The target is the MGS-like domain-containing protein from Candidatus Rokubacteria bacterium.

Target sequence: MLDGEEFEHHRWRVGVLAHVGRRRDLVEFLRGNRARVAGWSLVATEETAAVLRAEAGLKTAAVLPDAGPEDRQLRERLVAGEIDALIVLLAPPLRPGGGPDVMPLLHAADIHNIPVATNLATAYCLVMGLAPTDAAACARG

Starting nanobody, numbered sequentially along the chain: QVQLVESGGGLVQAEGSLRLSCLVSGDVSGVFWMGWYRQAPGKQREFVARIESDGSTLYADSVRGRFTISKDNSKKTLYLQMGSLQPEDTAVYYCRLLSSGPYWGQGTQVTVSS

Predicted starting complex, target first:
């Protein structure tokens, strides 16, 4: 009905989270796939959003407040239907490096059947498998 | 352009029934699932029910046994049969489709009076 609401019907809302030491990997991955992900609405912390903006030229649609664990905030949005897919880059298992316990987030994504990547290989599959908005289909009216 | 249009909401007395419909218009491929969410005034939107492409279903605990989700593939329509309605079920109900793109409907109001 309203202009802005119709526009949002075609946009992937993707939560992104990187454990300690993985933020650079996330930024470089999104930068390298900018052509396919530029239309996504990214949900991230301000710290991650700032780096994505500065280094990948990507805007984030929602910034998680710096007031509590980011995995819990993403989970709350996911349960509310505000997340369509997740990219969560985990710390290497050899050293628990800190960063939030993401198992509750991953369990929620499973229960709500939301596509999830927990490594770069799977994130690439998501980028290739989540179809871009088909502008030609919108014009066929 | 893919659009989801909900209908069937309204005012109903407690213990009553309503059937919501969600018509999918436009060309959609690669459907993962379709589902219903609801948002009561002053509350966060919450999951209600989902039906997978293979027909399997999942329900929120608060509605299990009272609500039934179903679909008619030939009409591209998703349904939510709501029985034993209570005032706590009062909300705007939203249809959601996750497929080649993520889509939401505009919502339909359900009001359950005591």
């Amino acid at each position: 009905m309203l202009d802005g609401e119709e526009f949002e019907h075609h946009r992937w809302r993707v939560g992104v989270l990187a454990h300690v030491g993985r933020r650079r990997d996330l930024v470089e991955f999104l930068r390298g796939n900018r052509a396919r992900v530029a239309g996504w609405s990214l949900v991230a912390t301000e710290e991650t959003a700032a780096v994505l903006r500065a280094e990948a030229g990507l805007k984030t649609a929602a910034v998680l407040p710096d007031a509590g664990p980011e995995d819990r905030q993403l989970r709350e949005r996911l349960v509310a239907g505000e997340i369509d897919a997740l990219i969560v880059l985990l710390a290497p298992p050899l050293r628990p490096g800190g960063g939030p316990d993401v198992m509750p987030l991953l369990h929620a994504a499973d229960i709500h059947n939301i596509p999830v990547a927990t490594n770069l290989a799977t994130a690439y599959c998501l980028v290739m498998g989540l179809a871009p908005t088909d502008a030609a289909a919108c014009a066929r009216g | 352009q893919v659009q989801l249009v909900e209908s069937g909401g309204g005012l109903v007395q407690a213990e009553g029934s309503l059937r919501l419909s969600c018509l999918v218009s436009g060309d959609v491929s690669g459907v993962f699932w379709m589902g219903w969410y609801r948002q009561a005034p002053g509350k966060q939107r919450e999951f209600v029910a989902r039906i997978e492409s293979d027909g399997s279903t999942l329900y929120a605990d608060s509605v299990r046994g009272r609500f039934t989700i179903s679909k008619d593939n030939s009409k591209k329509t998703l349904y939510l049969q709501m029985g034993s309605l209570q005032p706590e079920d009062t909300a705007v109900y939203y249809c959601r489709l996750l497929s080649s793109g993520p889509y939401w409907g505009q919502g339909t109001q359900v009001t359950v009076s005591s």

Nothing here was measured: all structures and changes in binding are model predictions.

## Variant 1: position 98

Mutating L to P at position 98 in CDR3 decreased predicted affinity. The leucine had packed against the target's W12, and the variant could not be placed reliably. Proline restricts the backbone and has little reach, so it may have disturbed both the loop and that contact.

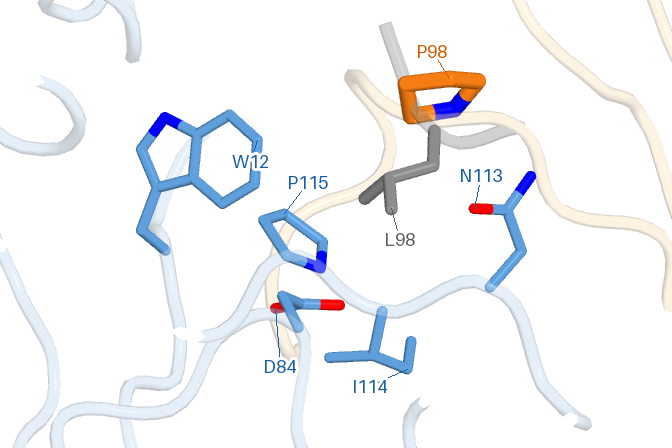
L to P at 98, overlaid on the earlier pose near target W12, D84 and P115, with the old side chain gray, the new one orange and target residues blue. Throughout, dashed lines are the polar contacts of just the one model drawn; the text counts only contacts that most of the models share.

## Variant 2: positions 102 and 103

Predicted affinity fell with P to K at position 102 and Y to W at position 103. In CDR3, P102 had rested on target R11, W12 and D84, and Y103 on target H10. No dependable pose emerged. Losing proline's rigidity is one possible cause, but the mutations cannot be separated.

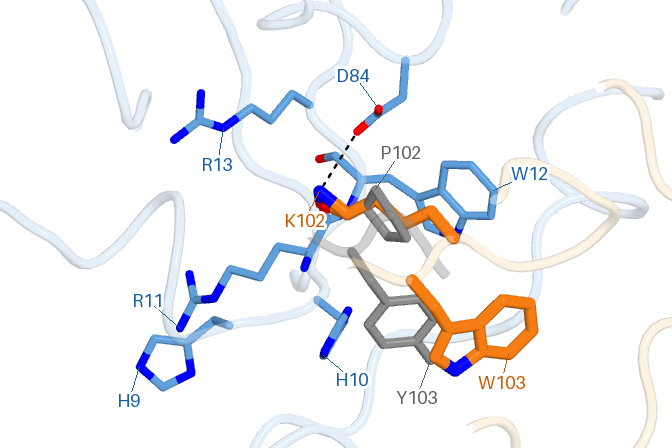
P to K at 102 and Y to W at 103, near target H10, R11, W12 and D84.

## Variant 3: positions 100 and 102

S to V at position 100, paired with P to Y at position 102, lowered predicted affinity. S100 had only grazed target W12 and A131, so replacing the well-packed proline seems the likelier cause. The new contacts were uncertain.

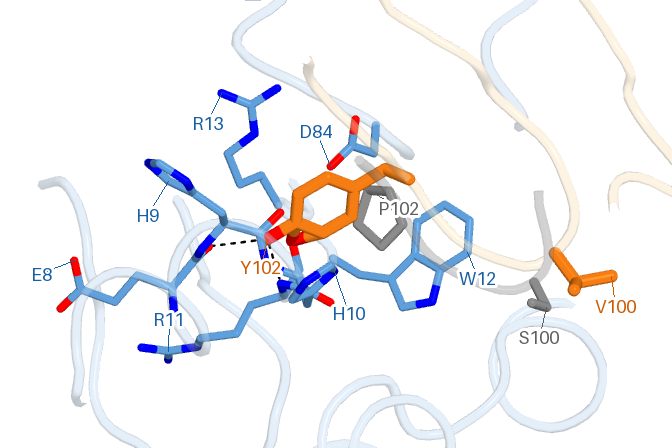
S to V at 100 and P to Y at 102, near target R11, W12 and D84.

## Variant 4: positions 58 and 96

With L to V at position 58 and R to T at position 96, predicted affinity decreased. L58 in CDR2 had packed on target I111. R96 in CDR3 had lain against target G81, hydrogen-bonded to the I83 backbone and formed a salt bridge with D84. The model found no convincing pose, but short, neutral threonine could hardly reproduce that network.

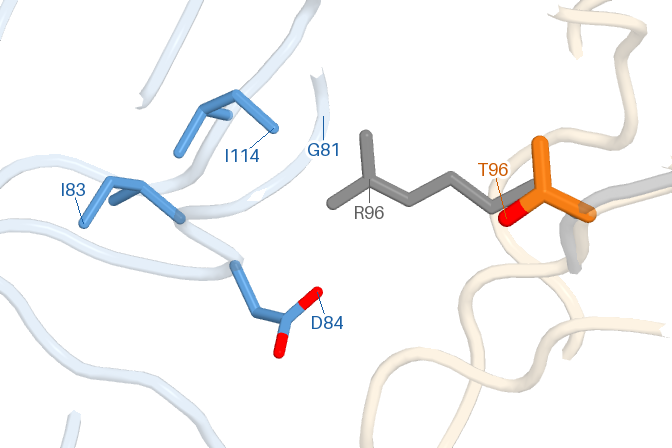
R to T at 96, overlaid on the earlier pose near target G81, I83 and D84.

## Variant 5: positions 99 and 100

Combining S to R at position 99 with S to D at position 100 reduced predicted affinity. Both CDR3 serines had brushed target W12, with S100 also near A131. Charged groups may be costly to accommodate there, although without a reliable pose the contacts offer no explanation.

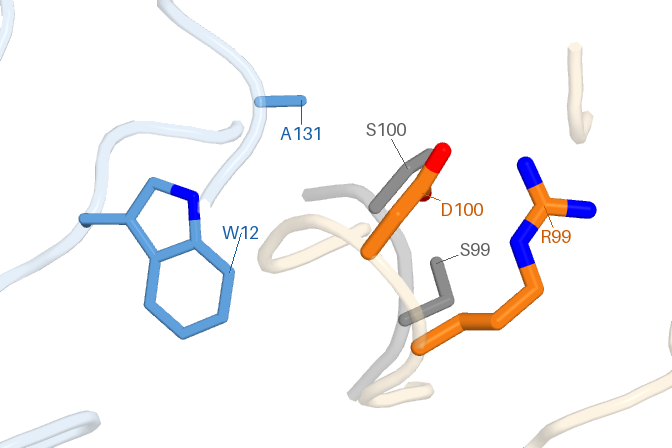
S to R at 99 and S to D at 100, near target W12 and A131.

## Variant 6: positions 99 and 103

S to G at position 99 and Y to R at position 103 left predicted affinity about the same. Glycine skimmed target W12 as serine had, and arginine took over the packing on target H10, suggesting that this contact did not require an aromatic ring. The starting design remained the incumbent.

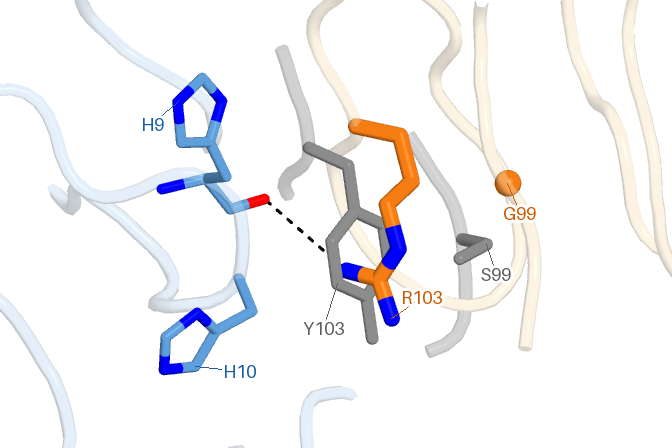
S to G at 99 and Y to R at 103, near target H9 and H10.

## Variant 7: position 58

Predicted affinity increased with L to Y at position 58. The leucine had packed on target I111, whereas the tyrosine made no persistent target contact, so the contacts do not explain the gain. This variant became the incumbent.

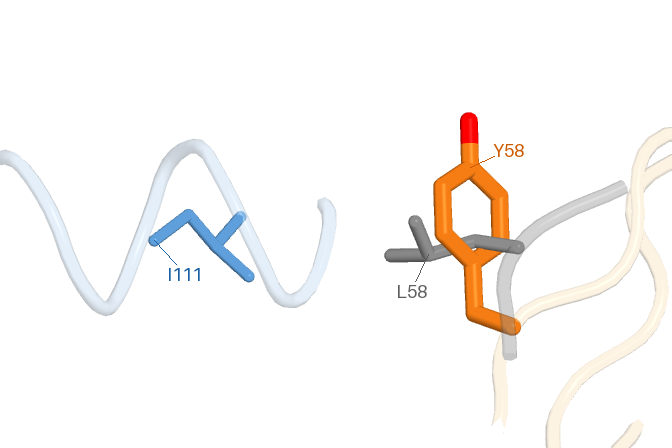
L to Y at 58, near target I111.

## Variant 8: positions 96 and 101

R to K at position 96, together with G to Y at position 101, decreased predicted affinity. G101 in CDR3 had scarcely met target W12, and the variant's pose was unresolved. Lysine keeps the charge but lacks arginine's branched guanidinium group, so it may have struggled to engage target D84 and the I83 backbone together. The tyrosine's share is unknown.

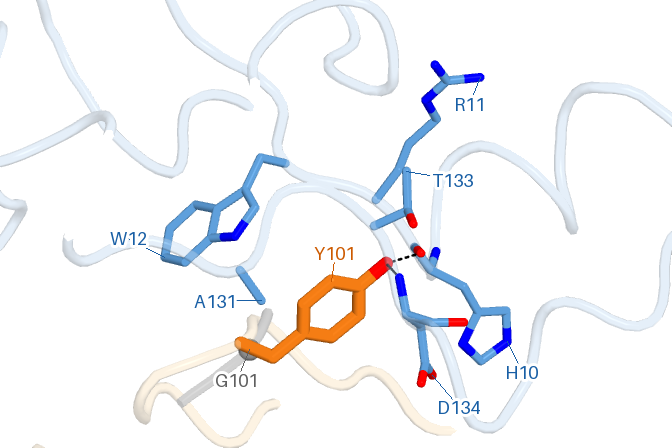
G to Y at 101, near target H10, R11, W12, A131, T133 and D134.

## Variant 9: positions 99 and 101

S to A at position 99 and G to W at position 101 raised predicted affinity. Alanine stayed in marginal contact with target W12. Where glycine had offered almost no surface, tryptophan spread across target H10, R11, W12, A131, P132, T133 and D134, while the binder's L98 loosened its packing on W12. The added surface may have helped, but neither mutation was tested alone. Both were carried into the new incumbent.

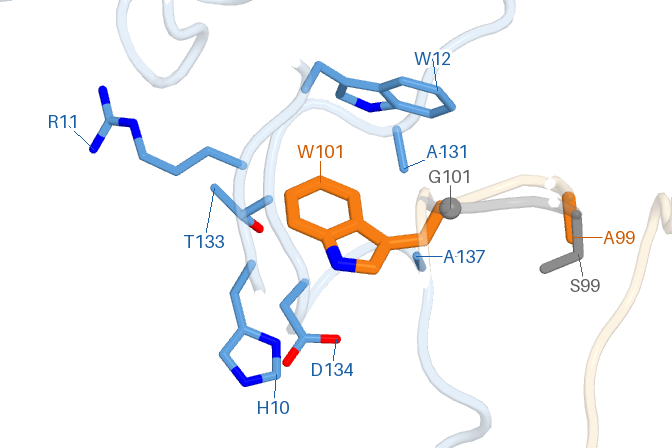
S to A at 99 and G to W at 101, near target H10 to W12, A131, T133 and D134.

## Variant 10: positions 52 and 98

Predicted affinity dropped sharply with E to H at position 52 and L to H at position 98. E52 in CDR2 had hydrogen-bonded to target N113, and L98 had sat loosely by target W12, D84, N113, I114 and P115. With no trustworthy pose, either a lost hydrogen bond or a polar imidazole in that partly hydrophobic site could have been responsible.

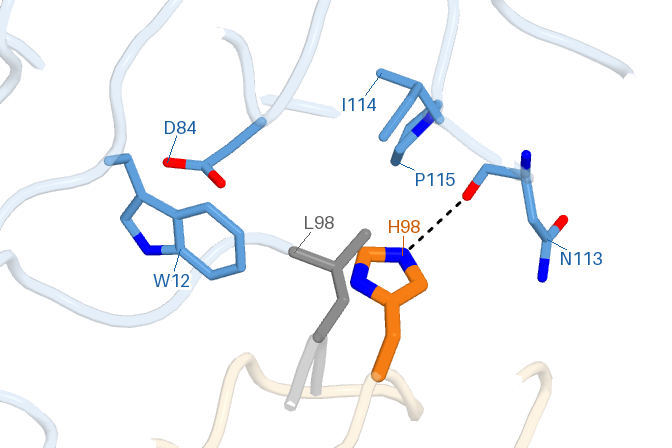
L to H at 98, near target W12, D84, N113, I114 and P115.

## Variant 11: position 102

On its own, P to F at position 102 caused a large decrease in predicted affinity. The incumbent's proline had packed on target W12 and D84, and the variant could not be positioned with confidence. The site probably needs proline's compact ring, its backbone constraint, or both.

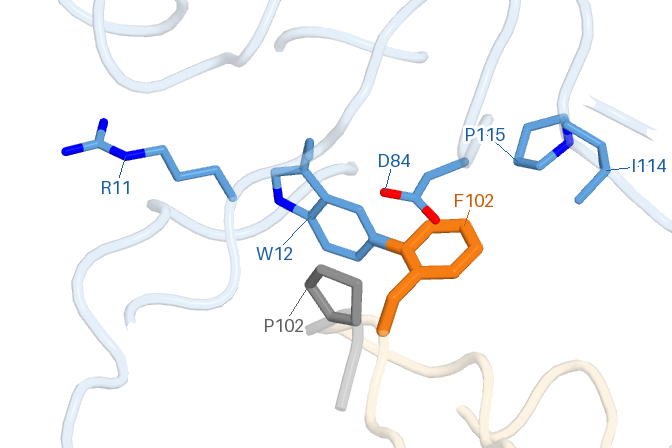
P to F at 102, near target R11, W12 and D84.

## Variant 12: positions 96 and 102

R to N at position 96 with P to L at position 102 cut predicted affinity substantially. Both original residues had contacted target D84, and no credible pose remained. Asparagine cannot form a salt bridge and leucine cannot constrain the loop as proline does, so either could have contributed.

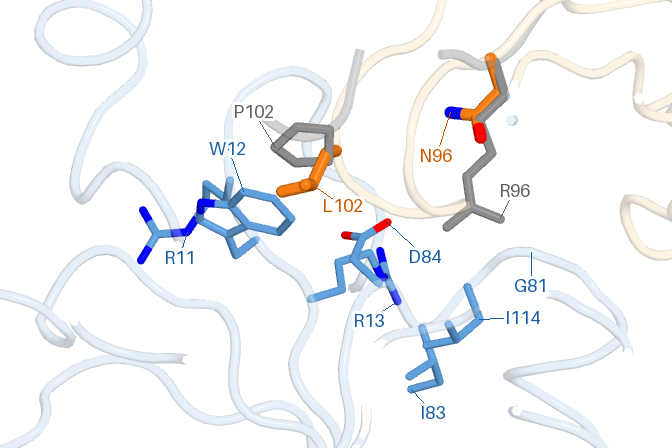
R to N at 96 and P to L at 102, overlaid on the earlier pose near target W12, G81, I83 and D84.

## Variant 13: positions 32 and 98

F to I at position 32 and L to Y at position 98 increased predicted affinity. In CDR1, isoleucine just reached target N113, where phenylalanine had made no lasting contact. Tyrosine replaced leucine's loose fit with packing on target W12, D84, I114 and P115, plus a hydrogen bond to the D84 backbone. A backbone hydrogen bond between binder S100 and target A131 was lost. The tyrosine looks the likelier contributor, though it was not isolated. The pair became part of the incumbent.

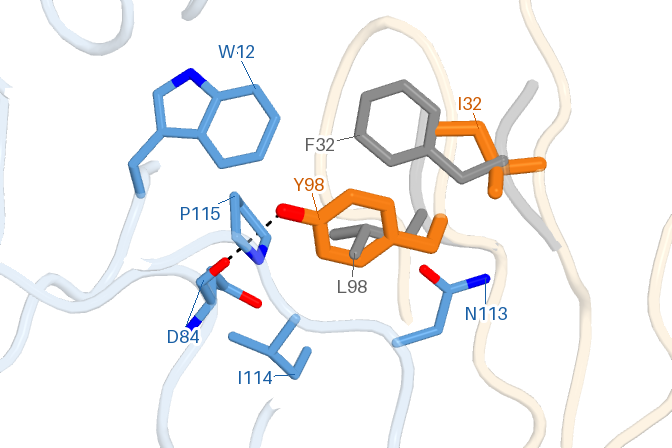
F to I at 32 and L to Y at 98, near target W12, D84, N113, I114 and P115.

## Variant 14: position 96

A steep fall in predicted affinity followed R to L at position 96. Leucine kept none of arginine's interactions with target G81, I83 and D84, and binder Y98 lost its packing on target I114. This single mutation showed the arginine's importance in the model, probably as both a charged anchor and a support for neighboring contacts.

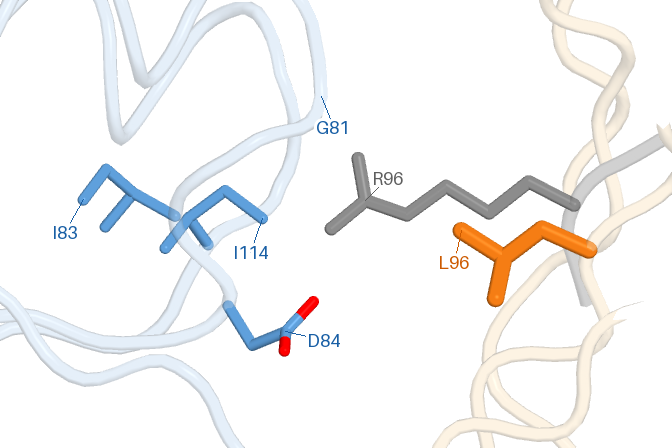
R to L at 96, near target G81, I83, D84 and I114.

## Variant 15: positions 50 and 98

With R to K at position 50 and Y to W at position 98, predicted affinity decreased greatly. In CDR2, lysine preserved arginine's hydrogen bond to the target I111 backbone and its packing on H112. Tryptophan still met target W12 and P115 but lost the packing on D84 and I114 and the hydrogen bond, while binder W101 lost target D134. That points toward the bulkier ring, which lacks tyrosine's hydroxyl, without clearing the lysine.

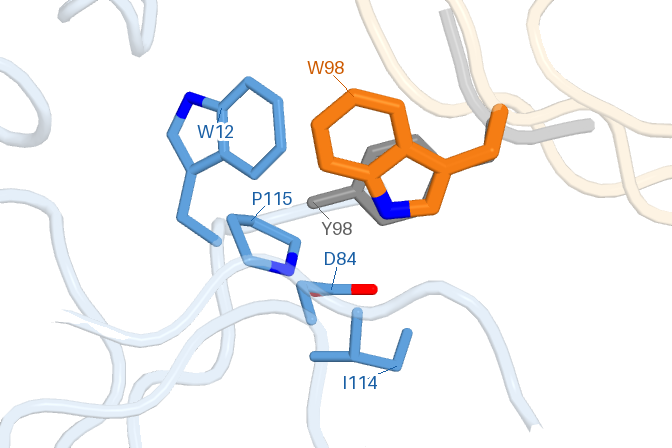
Y to W at 98, near target W12, D84, I114 and P115.

## Variant 16: position 101

W to L at position 101 left predicted affinity essentially unchanged. Of tryptophan's broad footprint, leucine retained only target A131. Elsewhere, binder Y103 gained packing on target H10 and binder R45 lost target F7. Either the rearrangement compensated or tryptophan's contacts mattered less than their extent suggested. The incumbent kept W101.

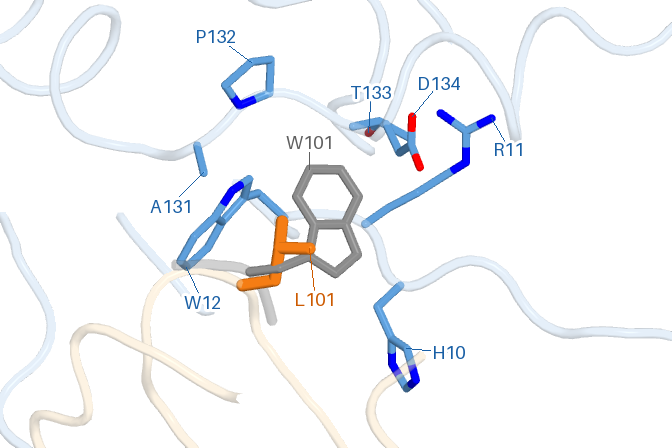
W to L at 101, near target H10 to W12 and A131 to D134.

## What this target wants from a binder

The best design was variant 13, carrying I32, Y58, Y98, A99 and W101. Its predicted affinity was far above the start, with moderate confidence in the modelled interface.

Final sequence: QVQLVESGGGLVQAEGSLRLSCLVSGDVSGVIWMGWYRQAPGKQREFVARIESDGSTYYADSVRGRFTISKDNSKKTLYLQMGSLQPEDTAVYYCRLYASWPYWGQGTQVTVSS

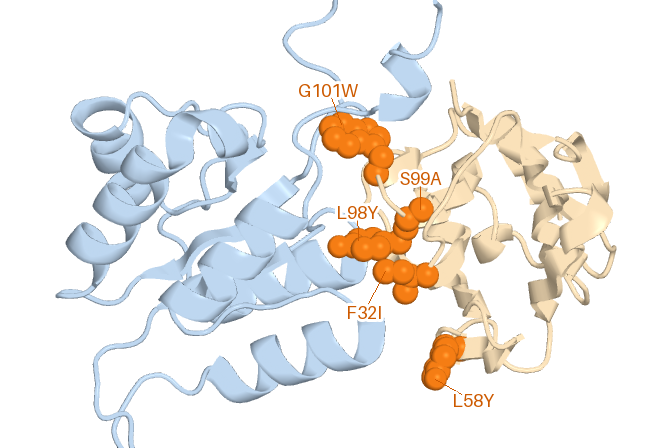
The final complex, with the target pale blue, the binder pale orange and side chains that differ from the start as orange spheres.

The predictions favor a CDR3 built around target W12 and D84. The firmest preferences were arginine at 96, bridging to D84 and the I83 backbone, and proline at 102, against W12 and D84. Every variant replacing either lost predicted affinity, including a single mutation at each.

At 98 they favor tyrosine, which combined packing with a backbone hydrogen bond; variants carrying proline, histidine or tryptophan there fared worse. Position 101 accepted either tryptophan or leucine, and tyrosine helped at 58 for reasons the contacts did not reveal. Small residues look safer at 99 and 100 than the charged pair tested.

Around this core, binder W33, F47, R50 and E52 held target I111 to N113, while framework Y37, Q44, R45, Y94 and W104 covered target F7, H9, A80 and G81. None was mutated alone, so preserving them is the cautious reading of the predictions.